Substitutions in a nanobody against a Francisellaceae YCII-related domain-containing protein

The target was a YCII-related domain-containing protein from Francisellaceae.

Target sequence: MQIHIIDLHYLVEENEVAKIRPAHRDFLDIGYKEGVFLASGPKIPKTGGIILALGSIETIKKFIKKDPFYLHEIAKYSFKTFDAVKHADVLTNL

Starting nanobody, numbered sequentially rather than by an antibody scheme: QVQLVETGGGLVQPGGSLRLSCTASGFTDDVLRANWVRQAPGKGLEWLSSISLIGNKITYADSVKGRFTISRDNAKNTLYLQMNSLQPDDTAVYFCAREALGEGVGVELYWGQGTQVTVSS

Co-folded model of the target and the binder:
């Protein structure tokens, strides 16, 4: 099972991030409803966020281009993919 | 111009099989969740099946569960419905209905024109 780690690094100050964050959260909700996103949240320290995603990398990259944080250049996106050859049972039926 | 075109309908004998296709064009991005819906003569719309963007969430109406299989090929922007063990009461116009992200704001629902399936001896 391929899991994509999507790293978001903020390019702007918090006050600009906060303006777009509600739309970003609405986009994330679509990803959860579609079964694309497993988990997401701010980094510690809060220099950006992480999104864990399923599907082909081609599909994920197209979907991410609709993220308001991507469209408004709020964050720089980077992708790492791993094959989850071992995983908890909760991930078996995703 | 956004278009959904269903193909693969036709006349089939009871117990037969058909494979419907729905090809999307004019979309700049992948469509999201997709559905098959049918309308039998003189009846309302009946939802049949739904498939998520990456195909990991699939649901079926009880009336078709075990006989119909939904699938998608995102590279071809195409949705499929494999219909087995067809019976006369499966006679209907079959529509694909696909969700898509609008211009970064909301989810829009698009409908095809429909394809006729007739199950008769």
């Amino acid at each position: 099972m391929q899991i994509h780690i999507i790293d978001l690094h903020y390019l702007v100050e918090e006050n600009e991030v906060a303006k777009i964050r509600p739309a970003h959260r609405d986009f994330l909700d679509i990803g959860y409803k579609e079964g694309v996103f497993l988990a997401s949240g701010p980094k510690i320290p809060k220099t950006g966020g992480i999104i864990l995603a399923l599907g082909s990398i081609e599909t994920i990259k197209k979907f991410i281009k609709k993220d308001p944080f991507y469209l408004h250049e709020i964050a720089k996106y980077s992708f790492k993919t791993f094959d989850a050859v071992k995983h908890a049972d909760v991930l078996t039926n995703l | 111009q956004v278009q959904l075109v269903e193909t693969g309908g036709g006349l089939v004998q009871p117990g037969g099989s058909l494979r419907l296709s729905c090809t999307a064009s004019g979309f700049t991005d992948d469509v999201l969740r997709a559905n098959w819906v049918r309308q039998a003569p003189g009846k309302g719309l009946e939802w049949l099946s739904s498939i998520s963007l990456i195909g990991n969430k699939i649901t079926y109406a009880d009336s078709v569960k075990g006989r119909f299989t939904i699938s998608r090929d995102n590279a071809k922007n195409t949705l499929y419905l494999q219909m087995n063990s067809l019976q006369p009461d499966d006679t209907a116009v079959y529509f694909c209905a696909r969700e898509a992200l609008g211009e970064g704001v909301g989810v829009e629902l698009y409908w095809g024109q429909g394809t006729q399936v007739t199950v008769s001896s």

All structures and effects on binding were computed rather than measured.

The first mutant had isoleucine in place of Lys57 in the binder's CDR2. With the starting design as the reference, predicted affinity stayed about at baseline. Lysine had hydrogen-bonded to the backbone of target Tyr32 and rested against Gly35, whereas isoleucine only grazed target Lys33, Glu34 and Gly35. The contacts did not explain why this cost so little. Lys57 was kept.

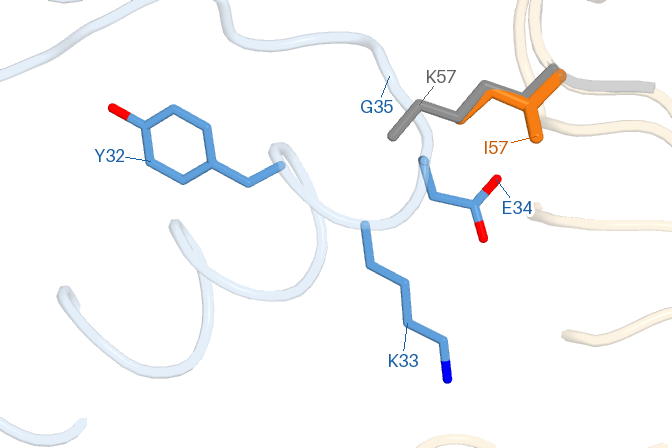
Isoleucine in place of Lys57, with the old side chain gray, the new one orange and target Tyr32 to Gly35 blue. The close-ups each come from a single predicted structure, whose polar contacts are dashed; a bond that most other predictions lack is treated as absent in the text.

The predicted effect of leucine in place of Val31 and glutamate in place of Arg33, both in CDR1, was stronger binding. Binder position 31 had no consistent contact before or after, and position 33 kept its backbone hydrogen bond to target Glu34. Binder Glu99 gained a salt bridge to target Lys33, while binder Leu32 left target Ile30. Removing a positive charge near the target lysine may have helped, but neither substitution was tested alone. This mutant became the reference.

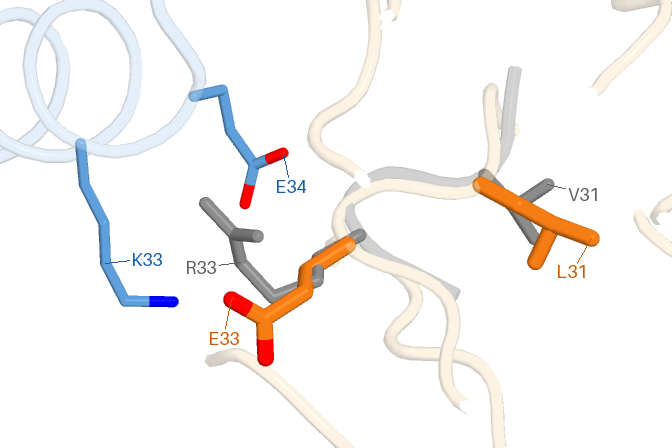
Glutamate in place of Arg33 and leucine in place of Val31, with target Lys33 and Glu34.

With serine in place of Glu33, alanine in place of Ser52 and tyrosine in place of Leu53, the binder was predicted to fall far short of the reference. In CDR2, Ala52 lacked the hydroxyl that had bonded to the backbone of target Glu34. Binder Tyr53 hydrogen-bonded to target Thr59 but gave up leucine's packing against Glu34, Val36 and Phe63, and binder Asn56 lost target Gly35. New hydrogen bonds, including one from binder Ser33 to target Glu34, apparently could not compensate.

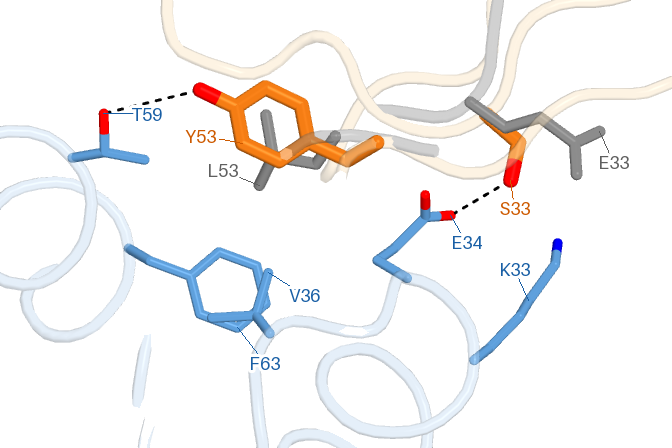
Tyrosine in place of Leu53 and serine in place of Glu33, with target Glu34, Val36, Thr59 and Phe63.

After the binder received proline in place of Asp29, aspartate in place of Glu33 and histidine in place of Asn56, computed affinity was much lower. Asp29 had formed a salt bridge with target Lys66, and Asn56 a hydrogen bond with the backbone of target Gly35. Losing either could have mattered, but the mutant could not be placed reliably on the target.

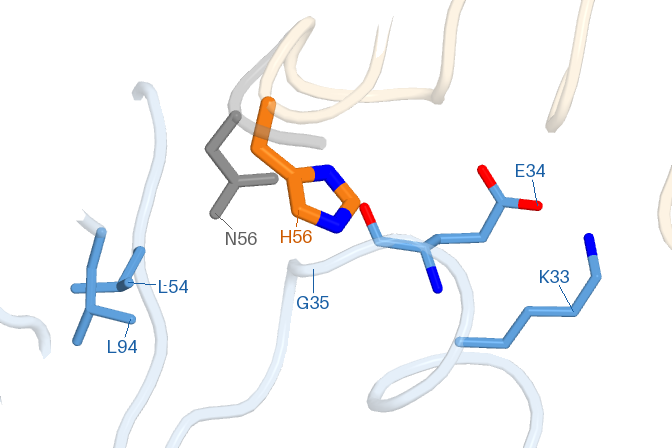
Histidine in place of Asn56, with target Gly35, Leu54 and Leu94.

With asparagine in place of Ile54 in CDR2, the binder's modelled hold loosened. Isoleucine had lain against target Gly35, Val36, Leu54 and Gly55. Asparagine added hydrogen bonds to the target backbone but lost the packing against Leu54 and Gly55, and binder Leu53 slipped off target Phe63. This patch seemed to favor nonpolar coverage, perhaps because burying an amide costs it its bonds to water.

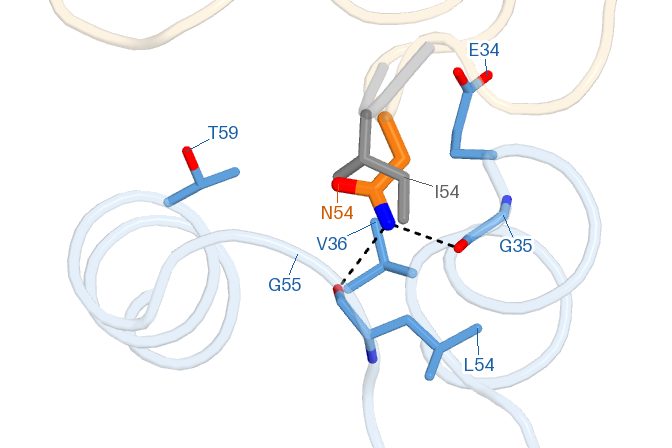
Asparagine in place of Ile54, with target Gly35, Val36, Leu54 and Gly55.

Relative to the reference, arginine in place of binder Ser52 sharply lowered predicted affinity. Serine had sat against target Glu34 and bonded to its backbone. No dependable arrangement emerged for the mutant, so it could only be inferred that arginine was too long for this close approach.

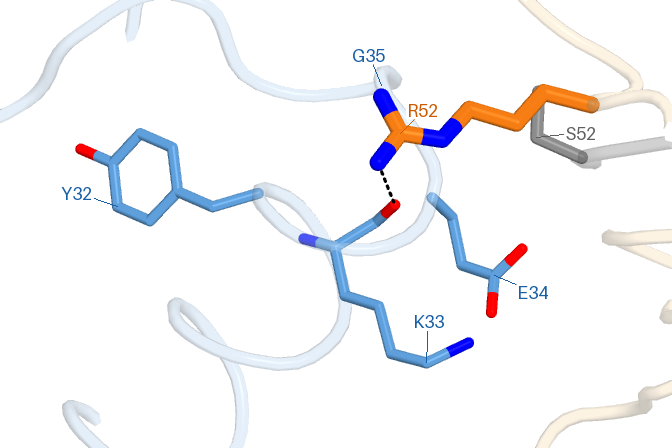
Arginine in place of Ser52, with target Tyr32 to Gly35.

The expected effect of isoleucine in place of Leu32, arginine in place of Ser52 and lysine in place of Leu101 was much weaker binding. Binder Leu32 had touched target Glu34, and Leu101, in CDR3, target Lys66. The new contacts were uncertain. Since Arg52 alone had caused a large drop, little could be learned about the other substitutions.

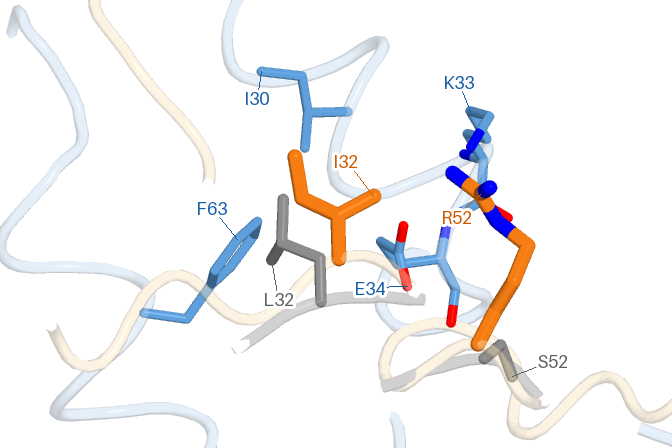
Arginine in place of Ser52 and isoleucine in place of Leu32, overlaid on the reference pose, with target Ile30, Glu34 and Phe63.

With valine in place of Asn56, the modelled binder greatly underperformed the reference. Valine still touched target Gly35 and Leu94, but its side chain could not hydrogen-bond to the Gly35 backbone, and binder Lys57 also lost contact with that glycine. This single substitution suggested that the asparagine's hydrogen bond mattered beyond simply filling the space.

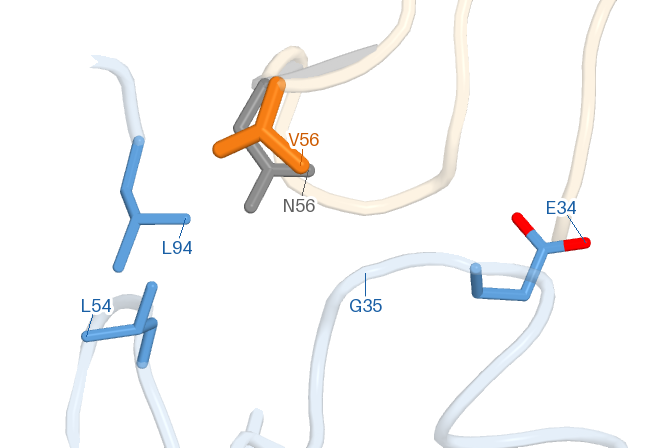
Valine in place of Asn56, with target Gly35 and Leu94.

After phenylalanine was put in place of Leu53 and glutamine in place of Asn56, the binder's predicted affinity was far lower. Leucine had fitted among target Glu34, Val36, Thr59 and Phe63, where a ring may have been too bulky. Glutamine kept the amide but may have carried it too far to bond with target Gly35. Without a trustworthy model of the complex, both explanations remained tentative.

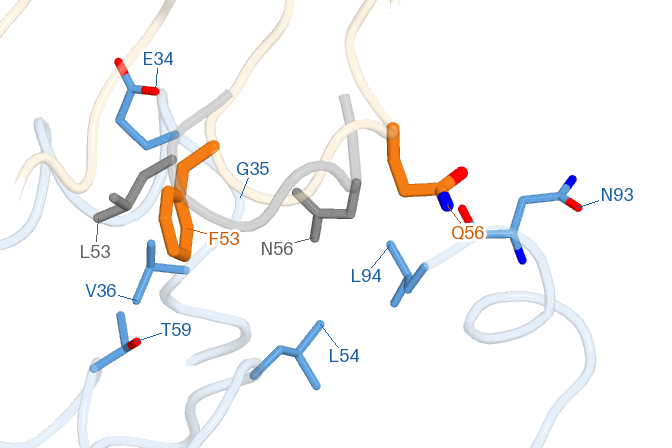
Phenylalanine in place of Leu53 and glutamine in place of Asn56, with target Gly35, Val36, Thr59 and Leu94.

With asparagine in place of Glu33, arginine in place of Leu53 and histidine in place of Asn56, the binder's computed hold loosened greatly. Its position on the target was again unresolved. Arginine brought a charge to a largely nonpolar site, and histidine replaced the amide that had bonded to target Gly35, so either was a plausible cause.

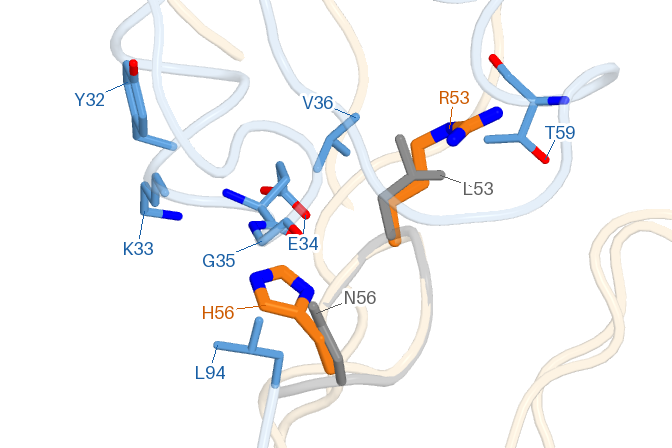
Arginine in place of Leu53 and histidine in place of Asn56, overlaid on the reference pose, with target Gly35, Val36, Thr59 and Leu94.

Against the reference, phenylalanine in place of Leu101 in CDR3 raised predicted affinity. Leucine had reached only target Lys66, while the ring also met Ile30 and Phe63. The larger aromatic surface probably covered this hydrophobic patch on the target's helices more fully. The mutant became the new reference.

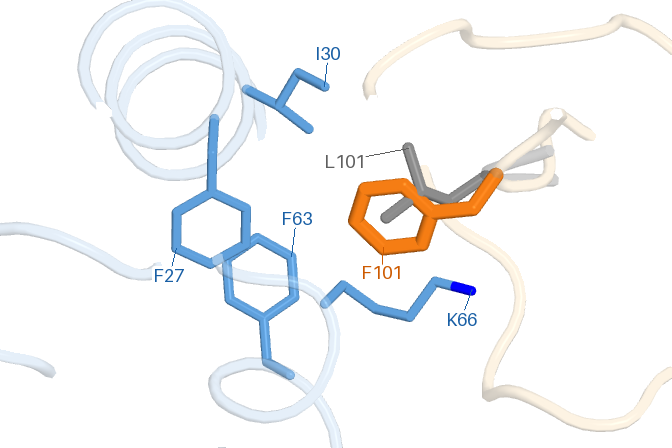
Phenylalanine in place of Leu101, with target Phe27, Ile30, Phe63 and Lys66.

The computed effect of phenylalanine in place of Leu32 and aspartate in place of Phe101 was far weaker binding. Binder Phe32 added contacts with target Ile30 and Lys66. Binder Asp101 formed a salt bridge with target Lys66 but abandoned Ile30 and Phe63, and binder Val105 lost target Phe27 and Pro68. The gains seemed a poor exchange for CDR3's hydrophobic contacts, although the two substitutions were not separated.

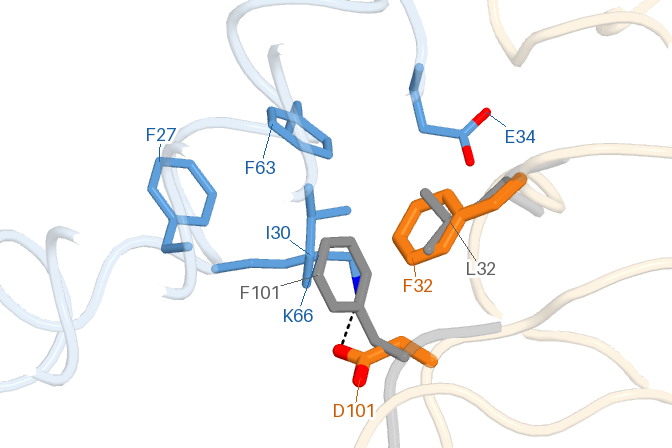
Phenylalanine in place of Leu32 and aspartate in place of Phe101, with target Ile30, Phe63 and Lys66.

With proline in place of Asp30, tryptophan in place of Glu33 and serine in place of Ala34, all in CDR1, the binder was predicted to outbind the reference. Trp33 kept the backbone hydrogen bond to target Glu34, lay against target Lys33 and Glu34, and bonded to the Lys33 backbone. Binder Pro30 traded a salt bridge with target Lys62 for packing against it, and binder Ser34 made no lasting contact. The indole's broad face and hydrogen-bond donor offered a plausible explanation, but its share was not isolated. All three substitutions were carried into the reference.

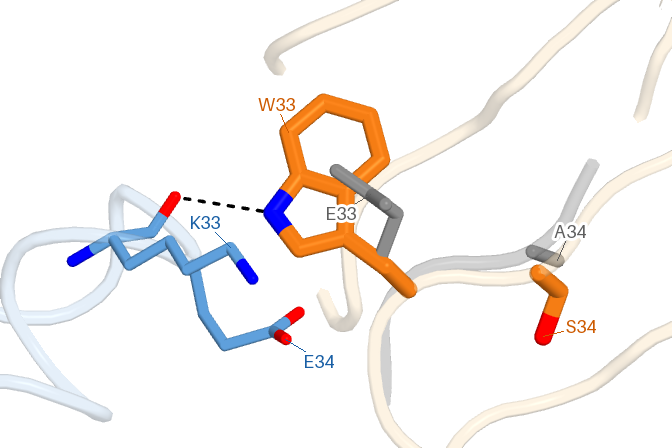
Tryptophan in place of Glu33 and serine in place of Ala34, with target Lys33 and Glu34.

After the binder received glutamate in place of Asp29, lysine in place of Trp33 and threonine in place of Asn56, modelled affinity was lower. Glutamate touched target Lys66 without the salt bridge, lysine kept only the backbone hydrogen bond to target Glu34, and threonine retained target Leu94 but lost Gly35. Each substitution removed an interaction, so each may have contributed.

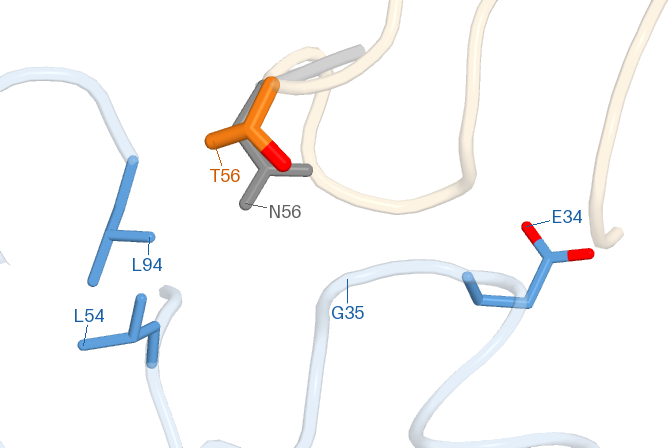
Threonine in place of Asn56, with target Gly35 and Leu94.

With threonine in place of Lys57, the binder's predicted hold loosened. The contacts with target Tyr32 and Gly35 disappeared, as did the hydrogen bond from binder Ser52 to the backbone of target Glu34. Isoleucine had been tolerated here in the starting design, so losing lysine was not a sufficient explanation. The disturbance at Ser52 or the changed background may have made the difference.

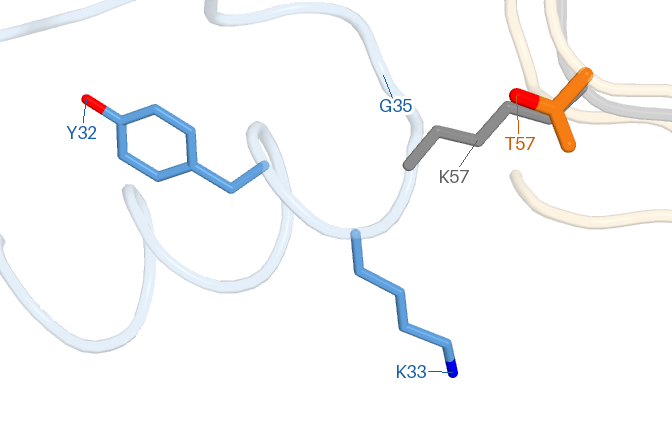
Threonine in place of Lys57, with target Tyr32, Lys33 and Gly35.

Compared with the reference, isoleucine in place of Leu32, tryptophan in place of Asn56 and phenylalanine in place of Lys57 greatly lowered computed affinity. Binder Ile32 kept leucine's contacts. The aromatic residues found surfaces to lean on, with Trp56 reaching target Met1, Leu54 and Leu94, but the hydrogen bonds to the backbone of target Gly35 and Tyr32 were gone. Binder Trp33 also lost target Lys33. Added bulk apparently did not replace these polar interactions.

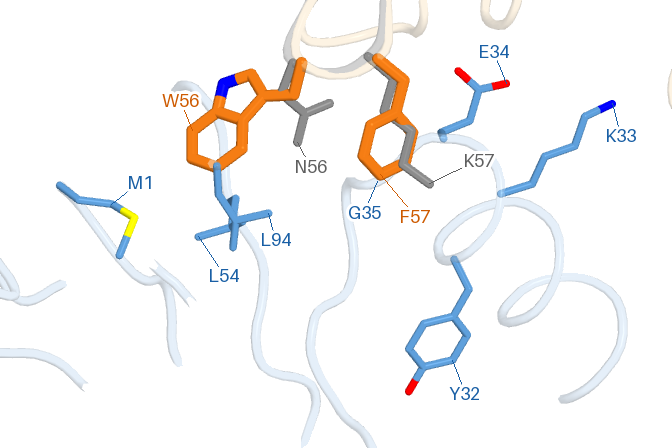
Tryptophan in place of Asn56 and phenylalanine in place of Lys57, with target Met1, Tyr32, Gly35, Leu54 and Leu94.

The best design overall carried Pro30, Leu31, Trp33, Ser34 and Phe101. It was predicted to bind far better than the starting nanobody, with a confidently modelled interface.

Final sequence: QVQLVETGGGLVQPGGSLRLSCTASGFTDPLLWSNWVRQAPGKGLEWLSSISLIGNKITYADSVKGRFTISRDNAKNTLYLQMNSLQPDDTAVYFCAREAFGEGVGVELYWGQGTQVTVSS

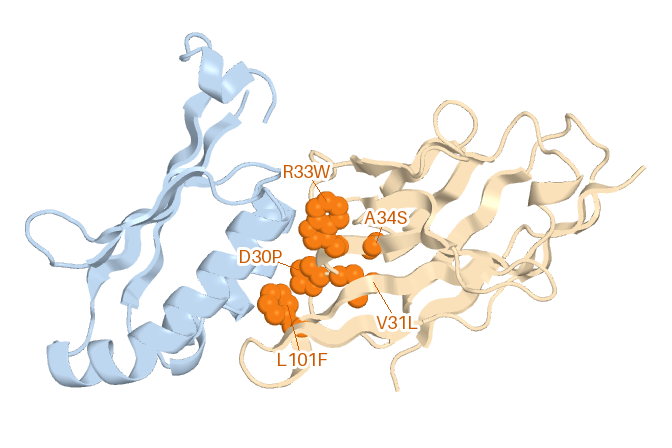
The final complex, with the target pale blue, the binder pale orange and side chains that differ from the start as orange spheres.

The predictions favored a binder that hydrogen-bonded to the target backbone from Tyr32 to Gly35. Binder Trp33, Ser52, Asn56 and Lys57 supplied these bonds. Single substitutions most clearly supported the small serine at 52 and asparagine at 56, while the evidence for lysine at 57 was mixed, and tryptophan at 33 was favored only as part of a group.

Around this polar center, the predictions favored hydrophobic side chains: leucine at binder position 53 against target Val36 and Phe63, isoleucine at 54 against target Val36, Leu54 and Gly55, and phenylalanine at 101 over target Phe27, Ile30, Phe63 and Lys66. Binder Leu32, Val105 and Val107 extended the coverage, and binder Asp29 and Glu99 paired with target Lys66 and Lys33, though none of these was tested alone. The predictions argued against arginine at binder position 52, a polar amide at 54, threonine at 57 and replacing Asn56. Less directly, they also disfavored aromatic rings or arginine at 53 and charged residues at 101.